Design review of a minibinder against a Pseudomonadota plasmid stabilization protein

Target, plasmid stabilization protein: MGLTLSPAAIRDIENIGDYIAQDNPARALSFISELYNQCQRIGESPEVYQKRPELGRDVRISTYGKYLIVFTAIQRNVRIERILHGARNILRLLAYR

Starting binder, 75 residues: DPDREDALVLVELIYKIGKWAAIVLGKSPDELKDLYESIKENASSAEEIYNSEDYIRLVELAKKLVKEALEKIRQ

Structure prediction before any mutation:
């Protein structure tokens, strides 16, 4: 039913795009397009992705390249919470729980 | 108003994506910048942002530029 992106996830995308676009605006566009497509795939079948209850109730992850897409799925509502580079950022999320 | 600030985060991303697309196409990002600044200056709530002519135009322009830029990249 619903796929939404949290403000934090939107800022994550912006920061990723800014980093890439410093040297390669075309790659920033194509990579953000790829991330958005992956978010759409998550919204279509959220249940196929790994649960991560240590990050929170109803939390799941998807990987895309070196990034982790952290989302919650409750019934038919999927919310993308964060898009993080590498596993190191998972530890920061756990520390702030 | 936190809802307004959240809406502006989205507006900023749309503007930046459109700007990157304009750069890829060798086009000026000036209209995108003007729309972005107008939204920041004039809209006092999230509802006002999403219903504004400036937001609607920003989204339309950015989508057009992104479509064209992605087609160019694939060539």
């Amino acid at each position: 039913m619903g796929l939404t992106l949290s403000p934090a996830a939107i800022r994550d995308i912006e920061n990723i795009g800014d980093y890439i676009a410093q040297d390669n605006p075309a790659r920033a566009l194509s990579f953000i397009s790829e991330l958005y497509n992956q978010c759409q795939r998550i919204g279509e079948s959220p249940e196929v992705y790994q649960k991560r209850p240590e990050l929170g109730r109803d939390v799941r992850i998807s990987t895309y390249g070196k990034y982790l897409i952290v989302f919650t799925a409750i019934q038919r509502n999927v919310r993308i919470e964060r898009i993080l580079h590498g596993a190191r950022n998972i530890l920061r999320l756990l520390a702030y729980r | 108003d936190p809802d307004r600030e959240d809406a502006l985060v989205l507006v900023e991303l749309i503007y930046k994506i459109g700007k990157w697309a304009a750069i890829v196409l060798g086009k000026s990002p000036d209209e995108l910048k003007d729309l972005y600044e107008s939204i920041k200056e004039n809209a006092s709530s999230a509802e006002e942002i999403y219903n504004s002519e400036d937001y609607i135009r920003l989204v339309e322009l950015a989508k057009k530029l992104v479509k064209e830029a992605l087609e160019k990249i694939r060539q």

The site was a helical surface of the target running from Pro7 to Glu34. It offered nonpolar side chains at Ile10, Ile13, Leu29 and Ile32, the acidic residues Glu14 and Asp18, and small residues at Gly17, Ala21 and Ala28. The binder lay against it with helix 1, from Asp6 to Val24, while helix 4 brought Val66, Leu70 and Ile73 to the region around target Ala26 and Leu29. All structures and binding effects described here were computed, and none has been tested by experiment.

Each mutant was made from the current lead and compared with it, beginning with the starting design. Substitutions always refer to the binder.

Mutant 1. Once Val9→Ile was made, the predicted interaction with the target stayed about as strong as in the current lead. Val9, on helix 1, packed against target Ile10 and Arg11, and isoleucine kept the same partners. Leu70 on helix 4 also picked up a contact with target Ser30, to no evident benefit. The position seemed to have room for a slightly longer branched side chain without rewarding it, and valine was retained.

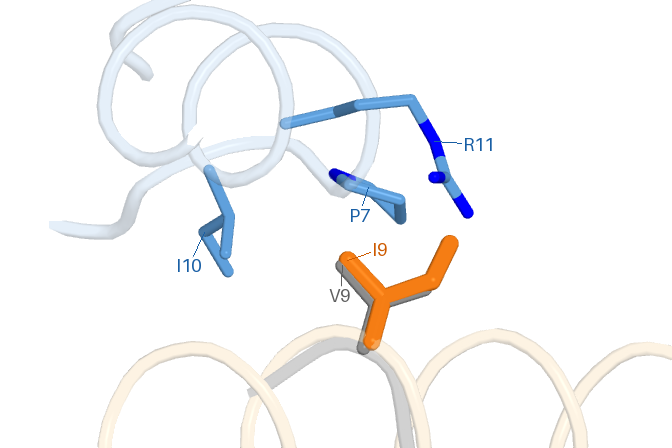
Val9→Ile beside target Pro7, Ile10 and Arg11, with the old side chain gray, the new one orange and target residues blue, as in all the close-ups. Each close-up shows one of several predicted models, with close polar atoms joined by dashes; some don't hold up in repeat predictions, and the text doesn't count them.

Mutant 2. Versus the current lead, Leu13→Ile was predicted to bind far worse. Leu13 sat in the middle of helix 1 against target Ile10, Ile13 and Glu14, whereas the mutant could not be placed on the target with confidence. Isoleucine has the same size as leucine but branches closer to the backbone, which suggested that this spot required a particular shape as well as a nonpolar side chain.

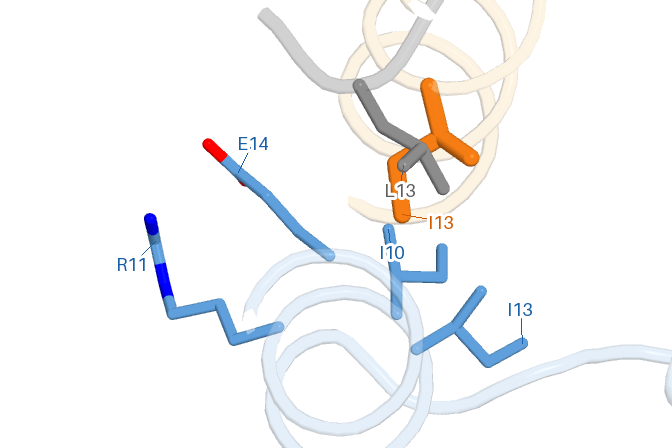
Leu13→Ile with target Ile10, Arg11, Ile13 and Glu14.

Mutant 3. Ala21→Arg was strongly unfavorable for predicted binding. Binder Ala21, late in helix 1, had only grazed target Leu29, and with arginine there the complex had no reliable arrangement. A long, charged side chain probably could not be accommodated so near that nonpolar residue. A position that makes little contact may still have little room to spare.

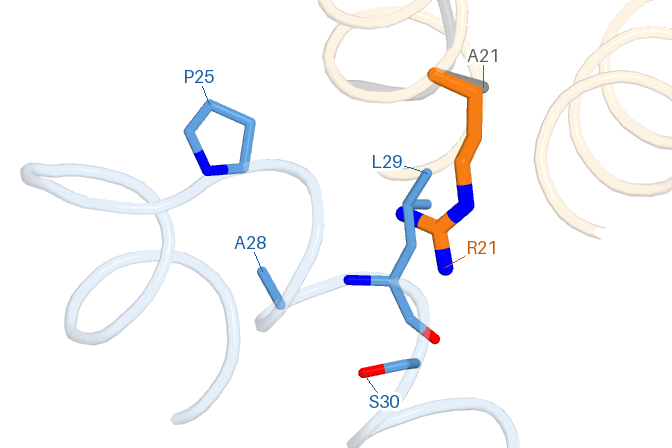
Ala21→Arg laid onto the earlier design's pose, near target Pro25, Ala28, Leu29 and Ser30.

Mutant 4. The outcome of Lys16→Tyr was a large predicted loss of binding. Lys16, on helix 1, both packed against target Glu14 and Asp18 and formed salt bridges with them. The tyrosine mutant had no well-defined binding mode. A neutral, rigid ring cannot pair with carboxylates as a flexible, positively charged lysine does, so the change in charge, in shape or in both could have been responsible.

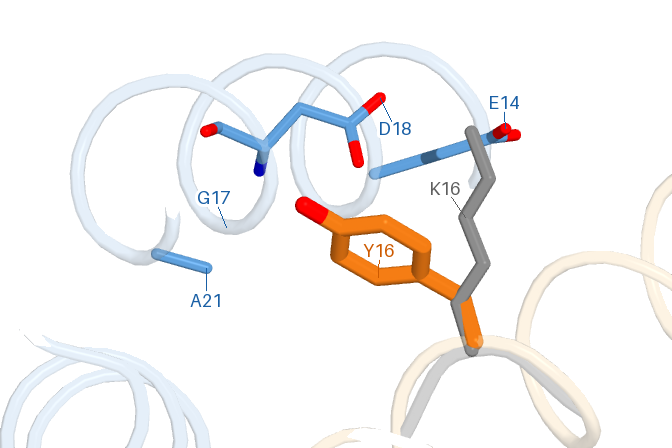
Lys16→Tyr laid onto the earlier design's pose, with target Glu14, Gly17, Asp18 and Ala21.

Mutant 5. Lys16→Arg, set against the current lead, was computed to be much weaker. Arginine preserved the positive charge with which lysine had engaged target Glu14 and Asp18, yet the mutant did not settle into a dependable position. Charge alone was apparently insufficient, and the broad, flat guanidinium group may have fitted less well than lysine's compact amino group.

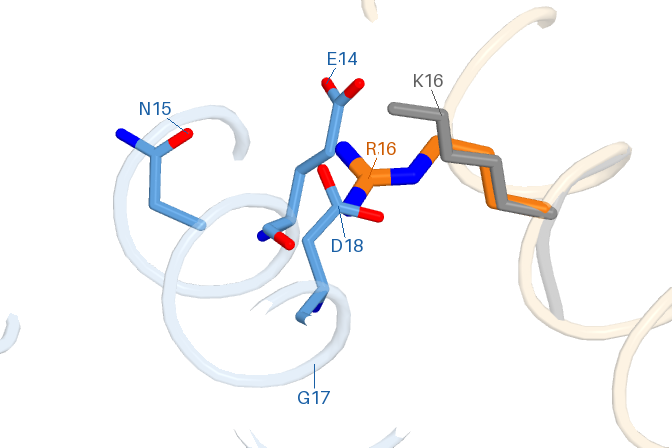
Lys16→Arg laid onto the earlier design's pose, with target Glu14, Asn15, Gly17 and Asp18.

Mutant 6. Once Leu70→Glu was made, the modeled interaction was severely undermined. Leu70 had rested on target Leu29 and Ser33 from helix 4, and no trustworthy complex emerged with glutamate. The likely cost was twofold: the substitution removed leucine-to-leucine packing and put a carboxylate, which prefers water, against a nonpolar surface.

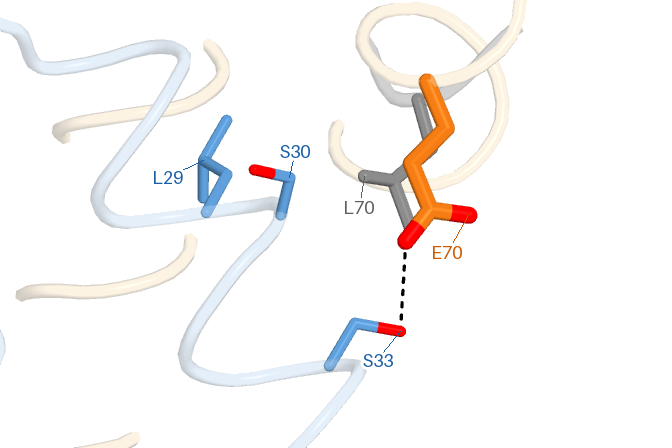
Leu70→Glu facing target Leu29, Ser30 and Ser33.

Mutant 7. Versus the current lead, Trp20→Arg was expected to bind much more weakly. The tryptophan spread from helix 1 across target Gly17, Asp18, Ala21, Ala28 and Ile32, while the arginine mutant's placement was uncertain. Small glycine and alanine residues leave space on a helical surface that a broad ring can fill. Arginine presumably could not replace that packing, even with the acidic Asp18 nearby.

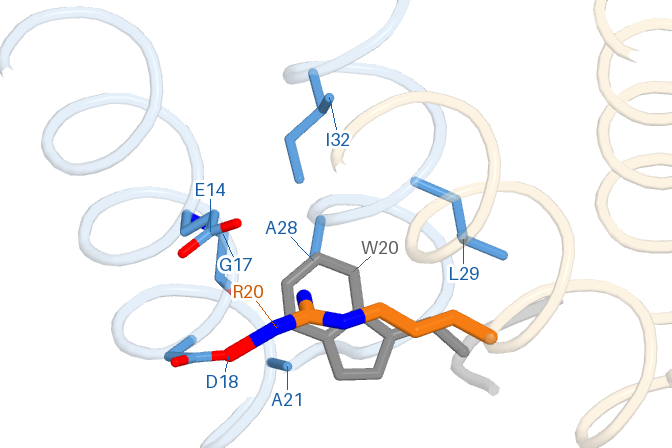
Trp20→Arg over target Gly17, Asp18, Ala21, Ala28 and Ile32.

Mutant 8. Arg74→Tyr was favorable for predicted binding. Arg74, at the end of helix 4, had made no consistent contact with the target, and tyrosine only brushed target Ser30. So slight a contact did not explain the gain, although the ring may have covered a little surface at the rim. This mutant became the current lead, and Tyr74 was carried forward.

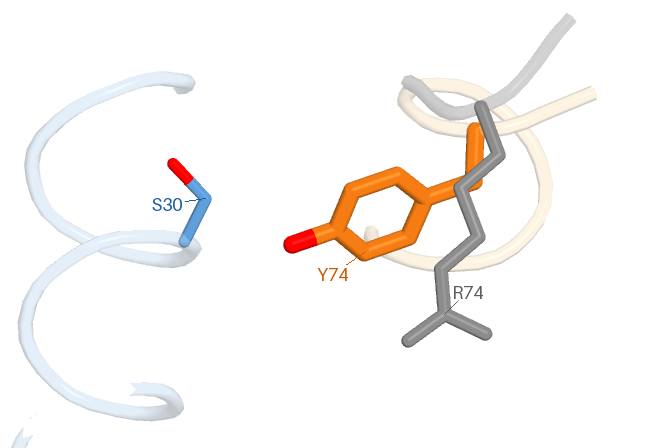
Arg74→Tyr near target Ser30.

Mutant 9. The outcome of Ile17→Leu was no real change in predicted binding. Ile17 on helix 1 packed against target Ile32, and leucine held that contact while also reaching target Leu29. Either isomer appeared to suit this nonpolar patch, in contrast to binder position 13 one turn away. The added contact brought no clear advantage, so Ile17 stayed.

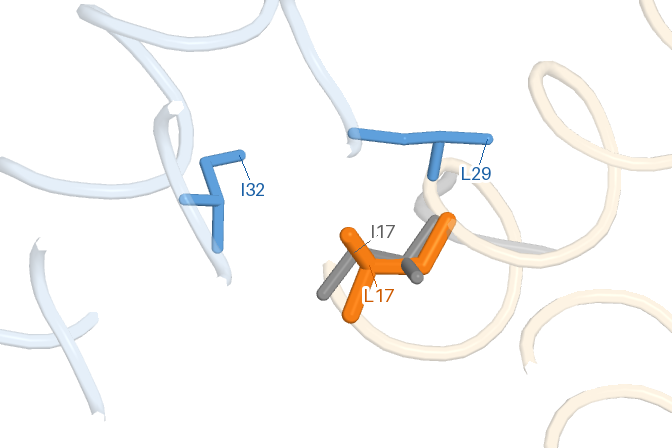
Ile17→Leu against target Leu29 and Ile32.

Mutant 10. Val9→Ile, now in the Tyr74 background, was modeled as roughly equivalent to the current lead. Isoleucine again lay against target Ile10 and Arg11, just as valine did. Its extra carbon found no new partner, which probably accounted for the flat result, and the lead was unchanged.

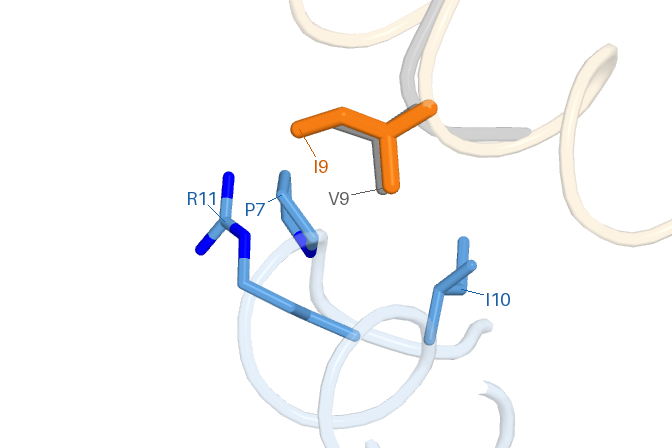
Val9→Ile with target Pro7, Ile10 and Arg11.

Mutant 11. Once Ile73→Leu was made, the predicted interaction was greatly weakened. In the current lead, Ile73 on helix 4 touched both Ala26 and Leu29 of the target, but leucine kept only Ala26. Binder Trp20 gained a contact with target Pro25, which did not compensate. Isoleucine's branch near the backbone seemed to be what reached Leu29, and the substitution was not kept.

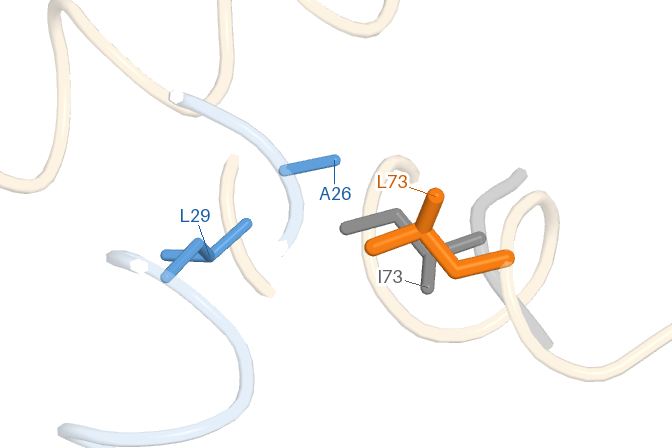
Ile73→Leu beside target Ala26 and Leu29.

Mutant 12. Versus the current lead, Glu12→Arg was predicted to bind better. Glu12 on helix 1 had packed against target Glu14, holding like charges close together. Arginine maintained the packing and formed a salt bridge with that same residue. Turning a repulsion into an attraction was the most plausible source of the gain. The mutant, carrying Arg12 and Tyr74, became the current lead.

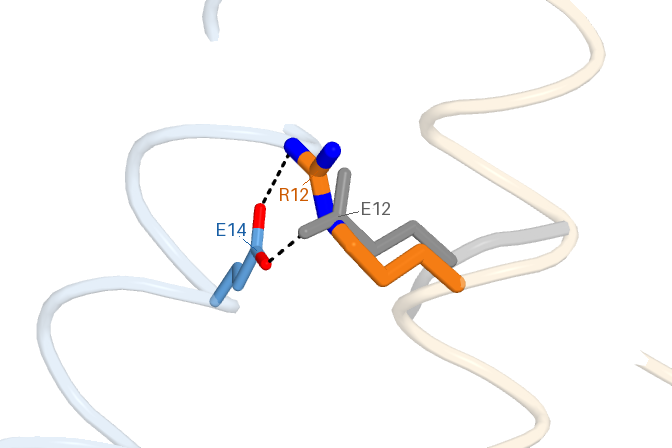
Glu12→Arg next to target Glu14.

Mutant 13. Ala69→Val was unfavorable for modeled binding. Ala69 on helix 4 had made only a glancing contact with target Leu29. Valine packed against it properly, and binder Ile17 now reached it too. However, binder Ile23 lost its contact with target Pro25, Leu70 with Leu29, and Ile73 with Ala26. The larger side chain seemed to act as a wedge, improving its own packing at the expense of other residues, so alanine was retained.

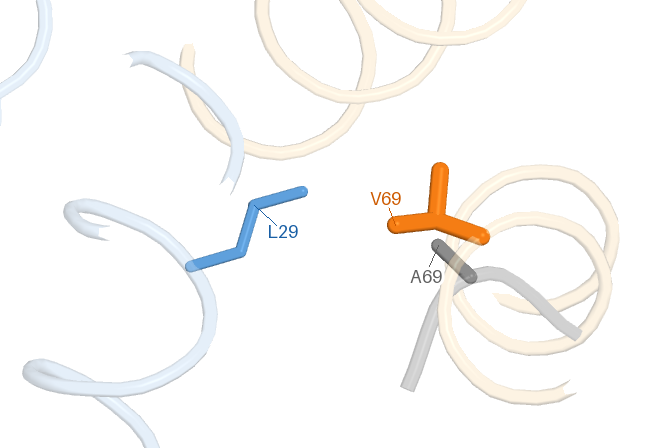
Ala69→Val beside target Leu29.

Mutant 14. The outcome of Val9→Ile alongside Arg12 and Tyr74 was essentially unchanged predicted binding. Both side chains contacted target Ile10 and Arg11, as before. Having arginine one turn along the helix evidently created no use for the additional bulk, and Val9 remained in the lead.

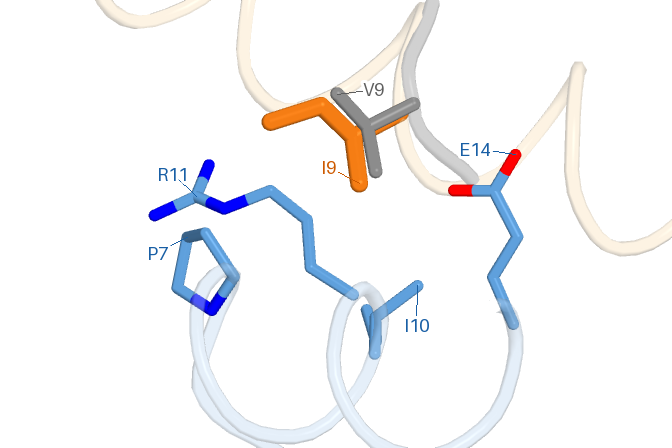
Val9→Ile with target Pro7, Ile10, Arg11 and Glu14.

Mutant 15. Lys16→Arg, compared with the Arg12-bearing current lead, was predicted to be far weaker. This time the complex could be examined, and arginine kept lysine's packing and salt bridges with target Glu14 and Asp18. The losses lay farther along helix 1, where Ile17 and Trp20 both came away from target Ile32. Accommodating the larger side chain may have shifted the helix enough to loosen that nonpolar packing. Lysine was kept.

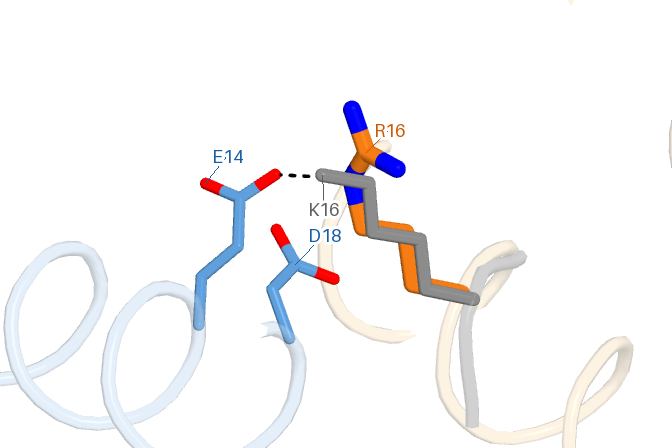
Lys16→Arg with target Glu14 and Asp18.

Mutant 16. Once Lys16→Phe was made, the computed interaction with the target was sharply reduced. Phenylalanine offered neither a charge nor a hydrogen-bonding group to target Glu14 and Asp18, lysine's salt-bridge partners, and no convincing bound arrangement was found. A bulky nonpolar ring was probably a poor match for both the space and the acidity of this patch.

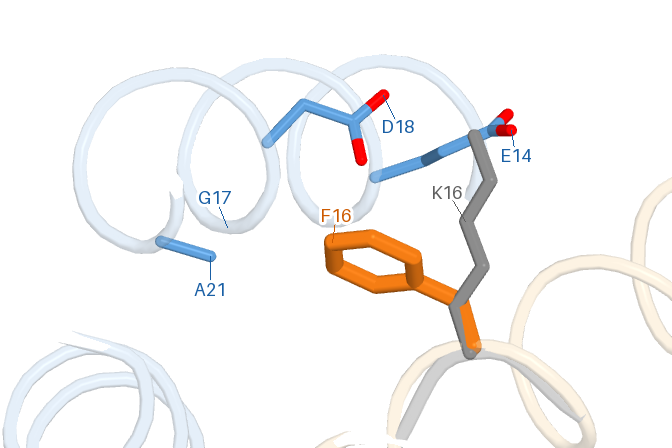
Lys16→Phe laid onto the earlier design's pose, with target Glu14, Gly17, Asp18 and Ala21.

Mutant 17. Versus the current lead, Lys16→Tyr was predicted to bind far worse. As in the starting background, replacing lysine's salt bridges to target Glu14 and Asp18 with a phenol ring left the binding mode unresolved. Neither the hydroxyl group nor the nearby Arg12 made up for it. Taken together, the substitutions here suggested that the position needed both a positive charge and a slender side chain.

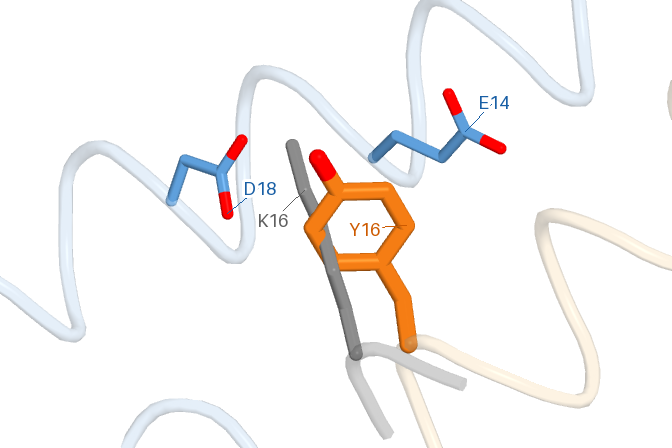
Lys16→Tyr with target Glu14 and Asp18.

The best design overall was mutant 12, which differed from the start by Glu12→Arg + Arg74→Tyr. It was predicted to bind better than the starting design, and its interface was modeled with confidence.

Final binder: DPDREDALVLVRLIYKIGKWAAIVLGKSPDELKDLYESIKENASSAEEIYNSEDYIRLVELAKKLVKEALEKIYQ

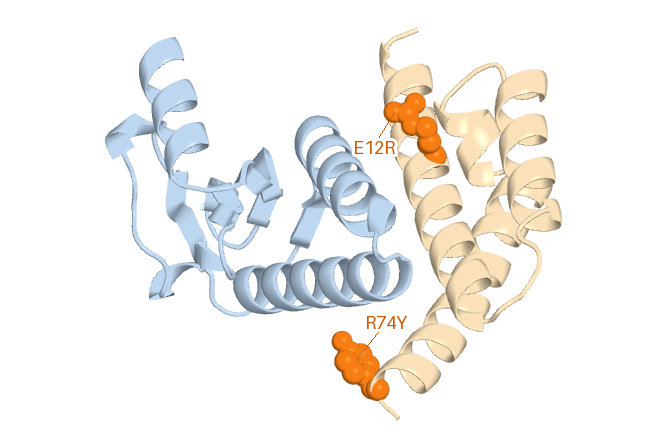
The whole final complex, with the target pale blue, the binder pale orange and the substituted side chains Arg12 and Tyr74 as orange spheres.

The predictions favored a binder that met the target's acidic patch with positive charge and its nonpolar surface with closely fitted side chains. On helix 1, this meant arginine rather than glutamate at position 12, facing target Glu14, and lysine at 16, bridging Glu14 and Asp18. Arginine, tyrosine and phenylalanine were all strongly disfavored at 16. Packing was best served by binder Leu13 against target Ile10 and Ile13, and by the broad ring of Trp20 over target Gly17, Ala21, Ala28 and Ile32. Position 9 accepted valine or isoleucine, and position 17 isoleucine or leucine. Binder Asp6, Leu10, Ile23, Val24 and Val66 also made contacts but were never varied.

On helix 4, the predictions favored Leu70 against target Leu29, Ile73 by target Ala26, and tyrosine at 74, though the basis of that last preference remained unclear. They argued against enlarging binder Ala21 or Ala69 beside target Leu29, against replacing Trp20 or Leu70 with a charged residue, and against exchanging leucine and isoleucine at 13 or 73. A new contact was worth little in these models when it came at the cost of the packing already in place.